The target is an HNH endonuclease from Enterobacterales, possibly a single domain of it.

Target sequence: MSKMFYPILARRKEYETKKSGGYYKYSYYRAVIEEDCKQRCVYCDLLLREHAFEGMHLDHFRPQSLFNELTNDPCNLVLSCPKCNALKTNHWPCARVTIDSPSHDNNIGFIDPFAEKMRDYLTVDKDGVIRSAKKPADYIIELLKLNRASRILLRKRRLQISTALNMKELLDKQIDALFNDLAKDDCNKAQILKKYQKLKRVNTILTEIICQI

Starting binder sequence: MNIDKLDSKVEILIEILFDDDEDEEEKKIREAMAEGAKRRLKKADDDDGTSLILEIIEEILKVFFKIKG

Folding the sequences together gives this model.
Amino acid sequence: MSKMFYPILARRKEYETKKSGGYYKYSYYRAVIEEDCKQRCVYCDLLLREHAFEGMHLDHFRPQSLFNELTNDPCNLVLSCPKCNALKTNHWPCARVTIDSPSHDNNIGFIDPFAEKMRDYLTVDKDGVIRSAKKPADYIIELLKLNRASRILLRKRRLQISTALNMKELLDKQIDALFNDLAKDDCNKAQILKKYQKLKRVNTILTEIICQI
Amino acid sequence: MNIDKLDSKVEILIEILFDDDEDEEEKKIREAMAEGAKRRLKKADDDDGTSLILEIIEEILKVFFKIKG
Repeated sequence: MSKMFYPILARRKEYETKKSGGYYKYSYYRAVIEEDCKQRCVYCDLLLREHAFEGMHLDHFRPQSLFNELTNDPCNLVLSCPKCNALKTNHWPCARVTIDSPSHDNNIGFIDPFAEKMRDYLTVDKDGVIRSAKKPADYIIELLKLNRASRILLRKRRLQISTALNMKELLDKQIDALFNDLAKDDCNKAQILKKYQKLKRVNTILTEIICQI
Repeated sequence: MNIDKLDSKVEILIEILFDDDEDEEEKKIREAMAEGAKRRLKKADDDDGTSLILEIIEEILKVFFKIKG
């Protein structure tokens, strides 16, 4: 399972409250929620750096229209890209009996990314396409249009960059090994230099390819 | 992606990595690898070229480190 998509999220142990008790207005928590969400839309996994000029929204995971008592509760806040926020709106197909009623039931609904692991429900294939591994993921993929072309492209680029960086890490490790060989009393300096020059030329070719991604 | 430019980069990479003395088994491996890469690149759609060349380069590097490392 790729670590670059749908990382495991955890909320901090507590969020700041007023001295008089209770939470500040929800917008107060934007920076801490961005941090807790690891700088990404929890639904489509879009990174802030991939969409920096449009920004992200604080989304009420349990929508205000049905859960107005949770409006300022930071445990009900997640980070969402503008498109996922707009498509989710106040959709909540599960019955509300209490404020902590399930977020999904009967194969429809939403996955709380801090209560469950998104990776158990959603996977990203080698082409950048999100696949359903477990219901209600297929409901979420369809409702939030998680496989829209712009998102598939961004995920594919993230995969390509990761592959290229892994190759450069391999080259760096091999260069480090040559440096260690150079420190040995019986080393063949000419052979070490030759191999170093080969690895440097390979690194140049990789850099040229990466710059075109 | 320009497939002809990608094919030449793969050819240069193989020449750089495998320009040393080689036995007949290493020569067969190098030639099979070069021919396989050429076939894969000729079948590729331009849209898939970047992902494909990265896969081919990774395979070439793994062979190099196994044989020459």

All structures and binding effects described here are computed predictions, not measurements.

The first mutant changes L to K at position 54 of the binder and is predicted to be severely damaging. L54, in helix 3, lies against the target's Q160, M167 and I209, and with lysine the binder has no reliable placement. A charge is probably costly in such greasy surroundings. The starting design remains the incumbent, the best design so far.

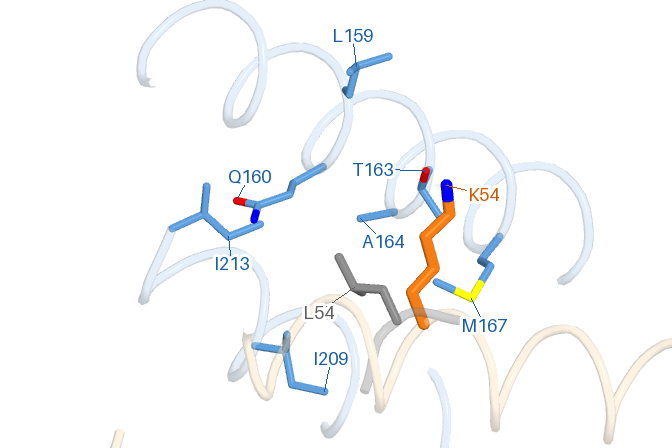
L to K at position 54, laid onto the earlier pose, with the old side chain gray, the new one orange and target residues, including Q160, M167 and I209, blue. Each close-up shows one of several predicted models, with close polar atoms joined by dashes; the text follows the consensus of the predictions, so the two can differ.

Changing D to S at position 19 is predicted to be tolerated. This loop aspartate forms a salt bridge with the target's K198, whereas serine makes no lasting contact. The bridge seems dispensable, perhaps because the binder's D20 also pairs with K198. With nothing gained, the incumbent stays.

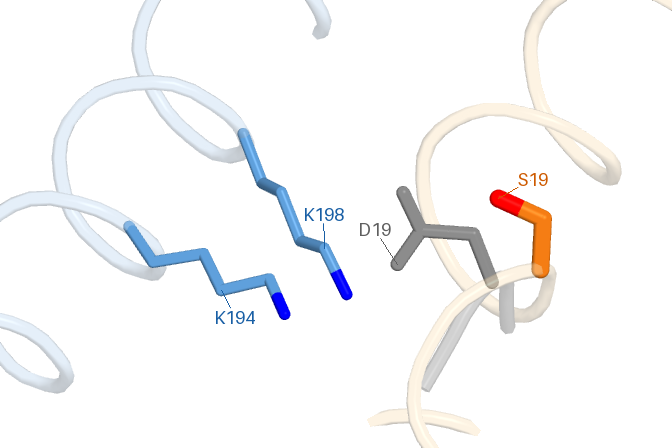
D to S at position 19, beside the target's K194 and K198.

The next mutant combines D to T at position 19, S to W at 51, I to L at 53 and G to T at 69, and is predicted to diminish binding sharply. In the incumbent's helix 3, S51 hydrogen-bonds to the target's Q160 and I53 rests on its I209, while the terminal G69 only grazes its K195. The mutant cannot be placed reliably. Tryptophan's bulk is a plausible cause, but the mutations cannot be separated.

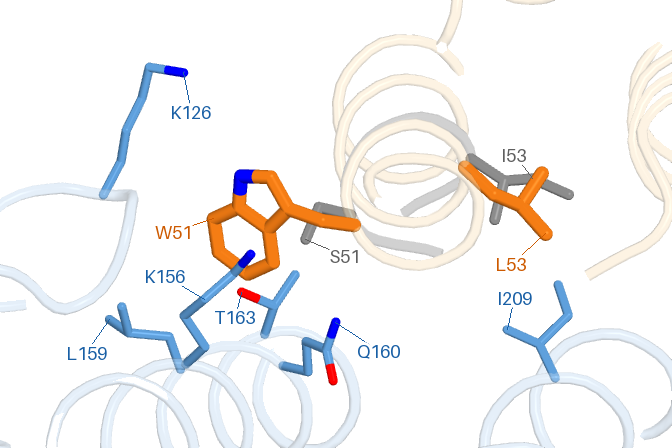
S to W at position 51 and I to L at 53, with target residues including K156, Q160 and I209.

Together, L to S at position 13, S to E at 51, I to M at 57 and F to Y at 65 are predicted to be highly damaging. Besides S51, this alters hydrophobic contacts on two helices: L13 with the target's V202 and I205, I57 with its M167 and L206, and F65 with its L170, Q174 and L199. No dependable binding mode emerges, and no single mutation can be blamed.

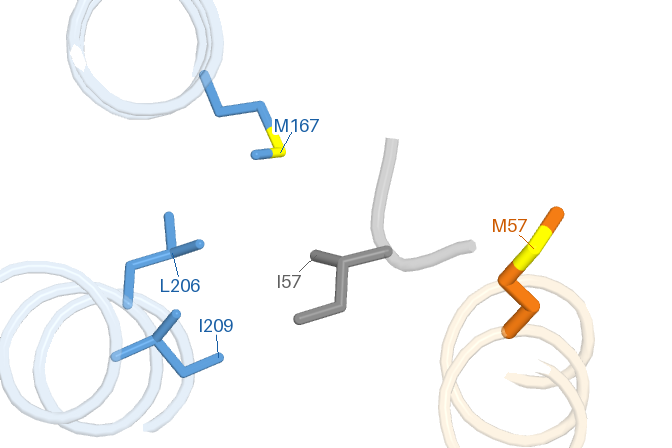
I to M at position 57, laid onto the earlier pose near the target's M167, L206 and I209.

On its own, F to H at position 65 is predicted to diminish binding. Histidine keeps a flat ring but is smaller and more polar, so it probably suits the target's L170 and L199 less well. The binder's placement becomes uncertain, and phenylalanine stays.

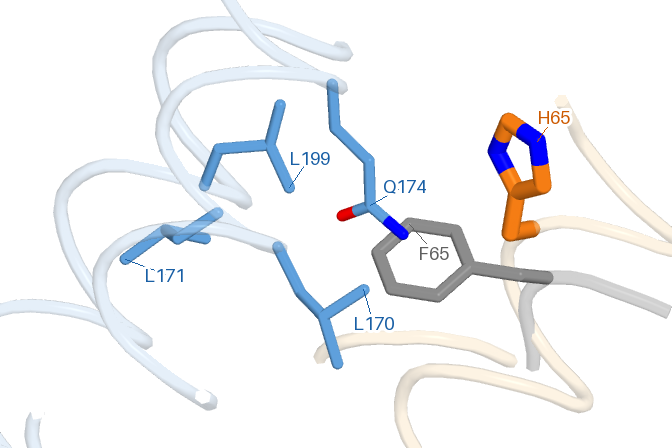
F to H at position 65, among the target's L170, L171, Q174 and L199.

A mutant with L to V at position 61 is predicted to be damaging. L61 reaches from helix 3 to the target's M167, and with valine the complex is no longer modelled reliably. Valine is shorter and less comfortable in a helix, and either could matter.

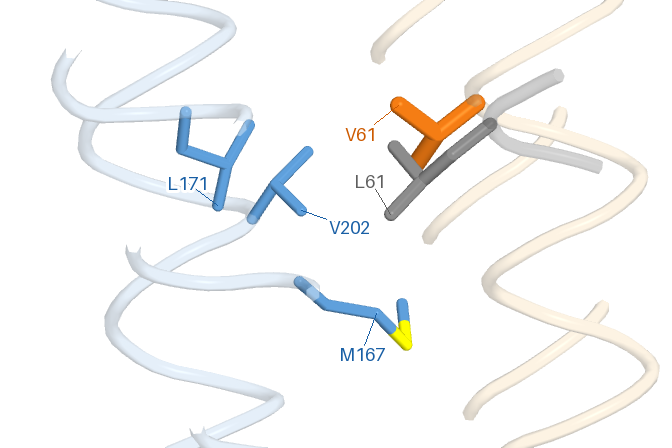
L to V at position 61, near the target's M167, L171 and V202.

Pairing D to S at position 47 with E to Q at 58 is predicted to be advantageous. Loop residue 47 only brushes the target's K156 before and after, and residue 58 keeps its contact with the target's M167. The binder's L54 now also reaches A164 on the target. A neutral glutamine may suit methionine better than glutamate does, though the credit belongs to the pair. This mutant becomes the incumbent.

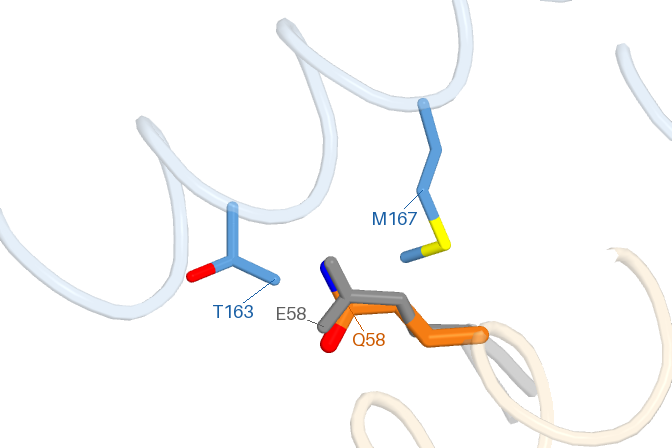
E to Q at position 58, beside the target's T163 and M167.

Changing I to K at position 16, L to H at 17, L to F at 61 and F to Q at 65 is predicted to diminish binding greatly. In helix 1, I16 lies along the target's K198 and R201, while L17 touches its V202 and makes a backbone hydrogen bond to K198. The mutant has no trustworthy placement. Three hydrophobic side chains turn polar and a new lysine faces positive charges, so several causes are plausible.

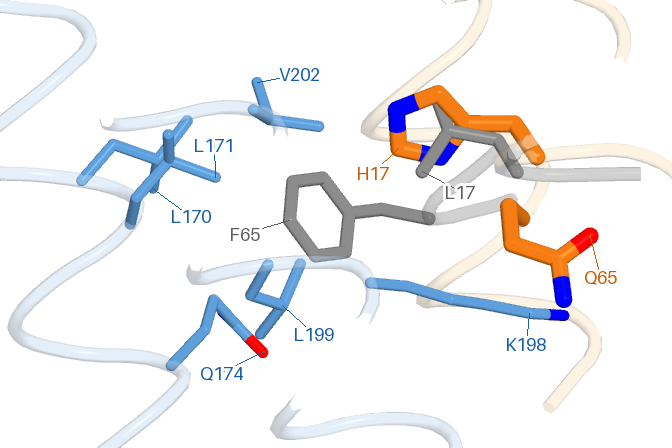
F to Q at position 65 and L to H at 17, laid onto the earlier pose, with target residues including L171, K198, L199 and V202.

The combination of D to E at position 48 and L to V at 61 is predicted to be damaging. D48 forms a salt bridge with the target's K156, which glutamate fails to hold despite its identical charge. V61 leaves the target's M167 and only skims its L170 and V202. The binder also loses contacts at L17, D20 and L54. Since valine was unfavorable alone, the glutamate's share is unclear.

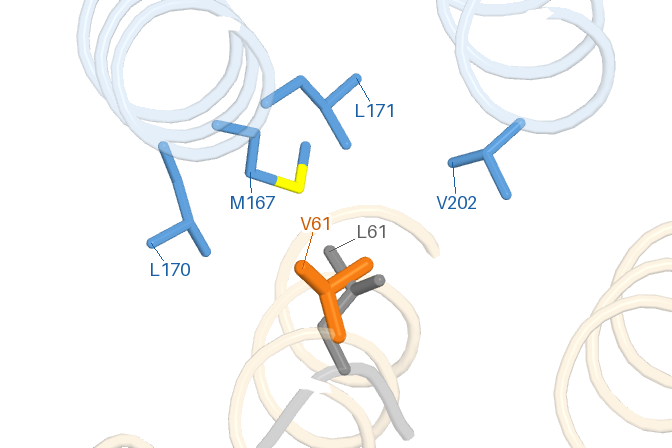
L to V at position 61, with the target's M167, L170, L171 and V202.

With K to E at position 9, L to F at 54, I to L at 57 and F to A at 65, the mutant is predicted to diminish binding. The binder shifts, and residue 9 trades a salt bridge with the target's E208 for one with its R201. F54 gains the target's I213 but loses M167, L57 loses the target's L206, and A65 makes no lasting contact. The hydrogen bond from L17 and the binder D20's hold on the target's K194 also go. The new contacts apparently fail to repay these losses.

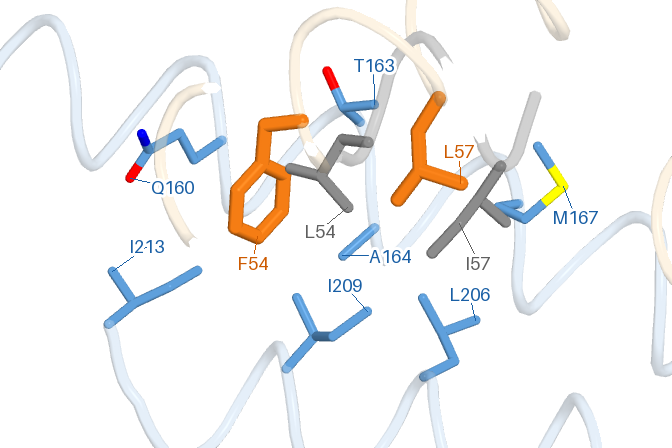
L to F at position 54 and I to L at 57, with target residues including M167, L206, I209 and I213.

Alone, S to I at position 51 is predicted to be damaging. Isoleucine still touches the target's Q160, but its side chain cannot hydrogen-bond as serine's does. Elsewhere, the binder's K9 gains the target's I209, and its F64 moves from the target's K195 to K198. A small polar residue seems to fit best here, consistent with the earlier mutants carrying tryptophan or glutamate.

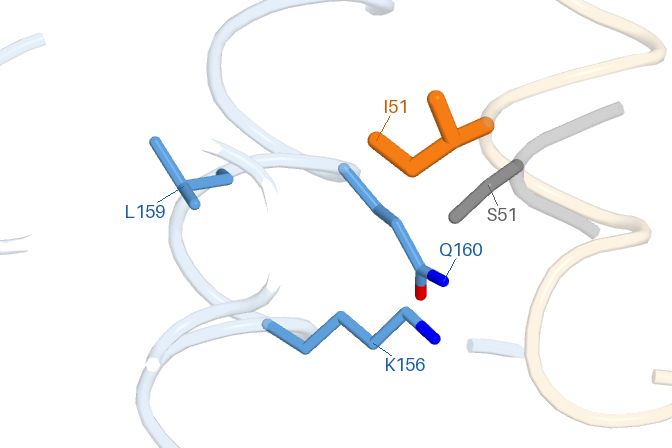
S to I at position 51, near the target's K156, L159 and Q160.

Changing L to T at position 13 is predicted to boost binding greatly. Threonine keeps the contact with the target's V202 but gives up I205. The binder's K9 gains the target's I209, while its I53 and I57 lose their contacts. These changes do not explain so large a gain. Nor is smaller necessarily better, since serine here was part of a highly damaging mutant. The threonine mutant becomes the incumbent.

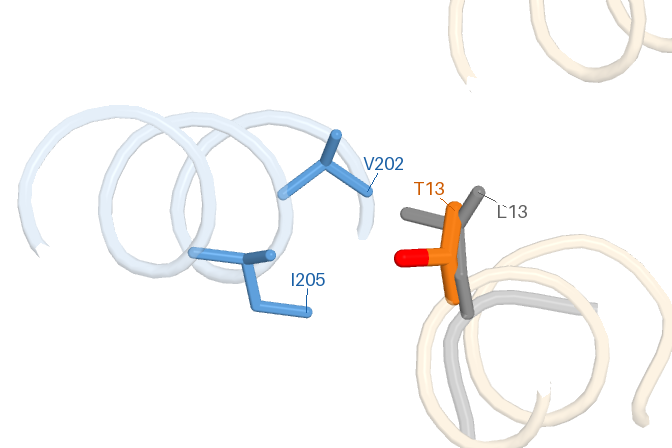
L to T at position 13, beside the target's V202 and I205.

A mutant carrying L to I at position 6, D to L at 7, T to I at 50 and G to D at 69 is predicted to be advantageous. Residues 6 and 7 make no lasting target contact before or after, and residue 69 loses a backbone hydrogen bond that the incumbent makes to the target's K195. I50 keeps the target's Q160 and I213 and adds Q212, while the binder's I53 and I57 regain the target's I209 and L206, respectively. The binder's D20 loses its salt bridges as D19 adds one to the target's K194. Better hydrophobic packing around I50 may help, but that mutation is not isolated. All four are carried forward.

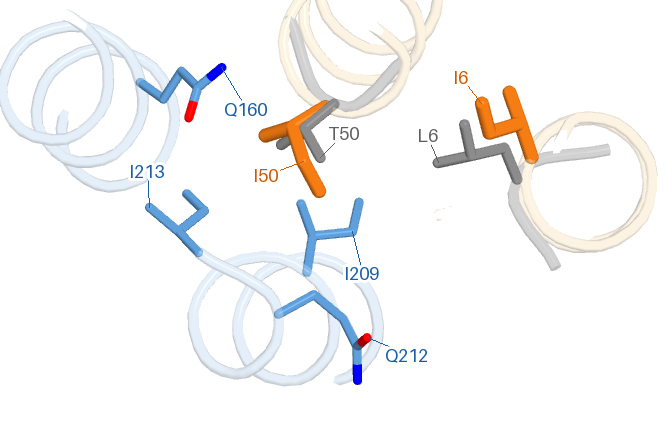
T to I at position 50 and L to I at 6, with the target's Q160, I209, Q212 and I213.

Combining I to E at position 16 with S to L at 51 is predicted to be severely damaging, and leaves the binder without a reliable placement. Glutamate might seem a match for the target's K198 and R201, but I16 probably serves by covering their hydrocarbon stems. Leucine also removes the side-chain hydrogen bond to the target's Q160, so either mutation could be responsible.

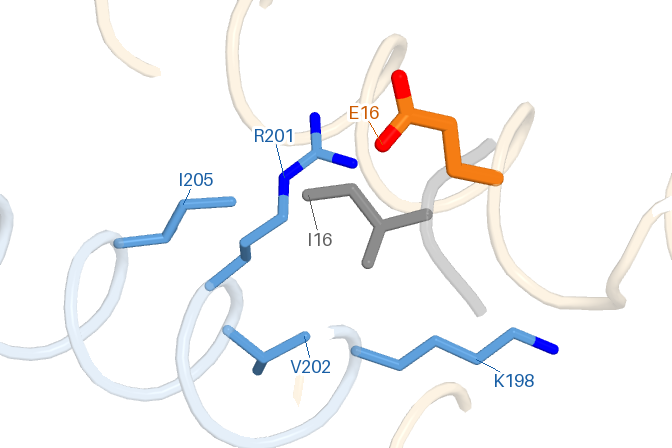
I to E at position 16, laid onto the earlier pose near the target's K198, R201, V202 and I205.

The mutation I to Y at position 67 is predicted to be tolerated. Neither side chain at this loop position holds on to the target, which probably explains the indifference. The incumbent stays.

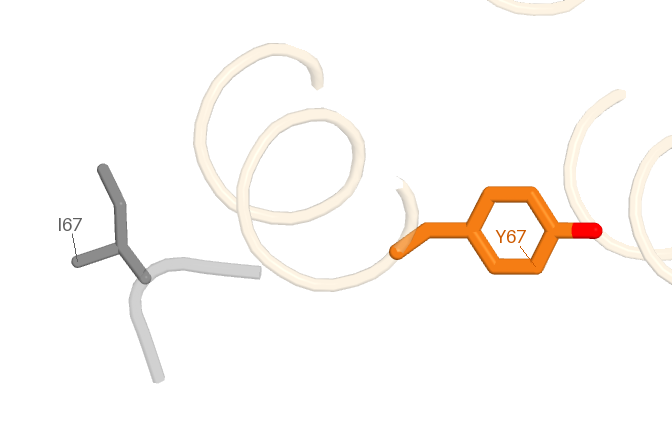
I to Y at position 67, with the old binder laid onto the new pose and no target residue close enough to draw.

Changing I to R at position 12, D to K at 19, D to P at 23 and E to M at 59 is predicted to diminish binding. Residue 12 loses a faint contact with the target's I205, and residues 23 and 59 stay off the interface. K19 gives up the salt bridges with the target's K194 and K198. Helix 1 gains contacts at I6, V10 and L17, but loses T13's with the target's V202, along with I16's contact and L17's hydrogen bond to K198. Since serine at 19 was tolerated earlier, charge repulsion or the accompanying mutations may matter more than the missing bridges.

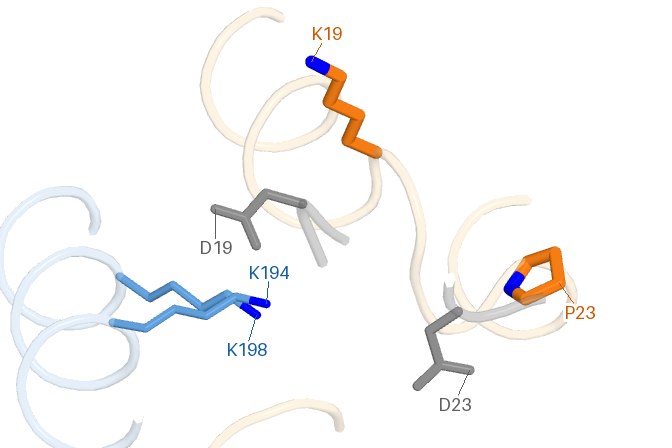
D to K at position 19 and D to P at 23, with the target's K194 and K198.

The best design overall carries I6, L7, T13, S47, I50, Q58 and D69. It has a confidently modelled interface and is predicted to bind far better than the start.

Final binder sequence: MNIDKILSKVEITIEILFDDDEDEEEKKIREAMAEGAKRRLKKADDSDGISLILEIIQEILKVFFKIKD

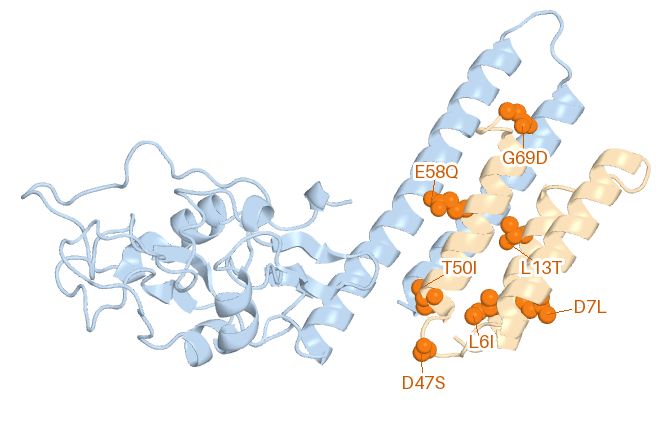
The whole final complex, with the target pale blue, the binder pale orange and side chains that differ from the start as orange spheres.

The predictions favor a binder whose helix 3 lays hydrophobic side chains along the target's M167, L170, L171, L199, L206, I209 and I213. L54, L61 and F65 have the clearest support, with I50, I53 and I57 completing that face. Position 51 favors serine, hydrogen-bonded to the target's Q160, and neutral Q58 and S47 are favorable as a pair. On helix 1, threonine is strongly preferred to leucine at position 13, against the target's V202, with I16 and L17 retained beside the target's K198.

Around this core, the favored design pairs its K9 with the target's E208, its D48 with K156, and its D19 with K194 and K198, though position 19 seems forgiving of serine. The predictions argue against a charge at 54, a shorter branched residue at 61, a more polar ring at 65 and a bulky replacement at 51. Less certainly, because they appear only in combinations, they also disfavor a charge at 16 and lysine at 19.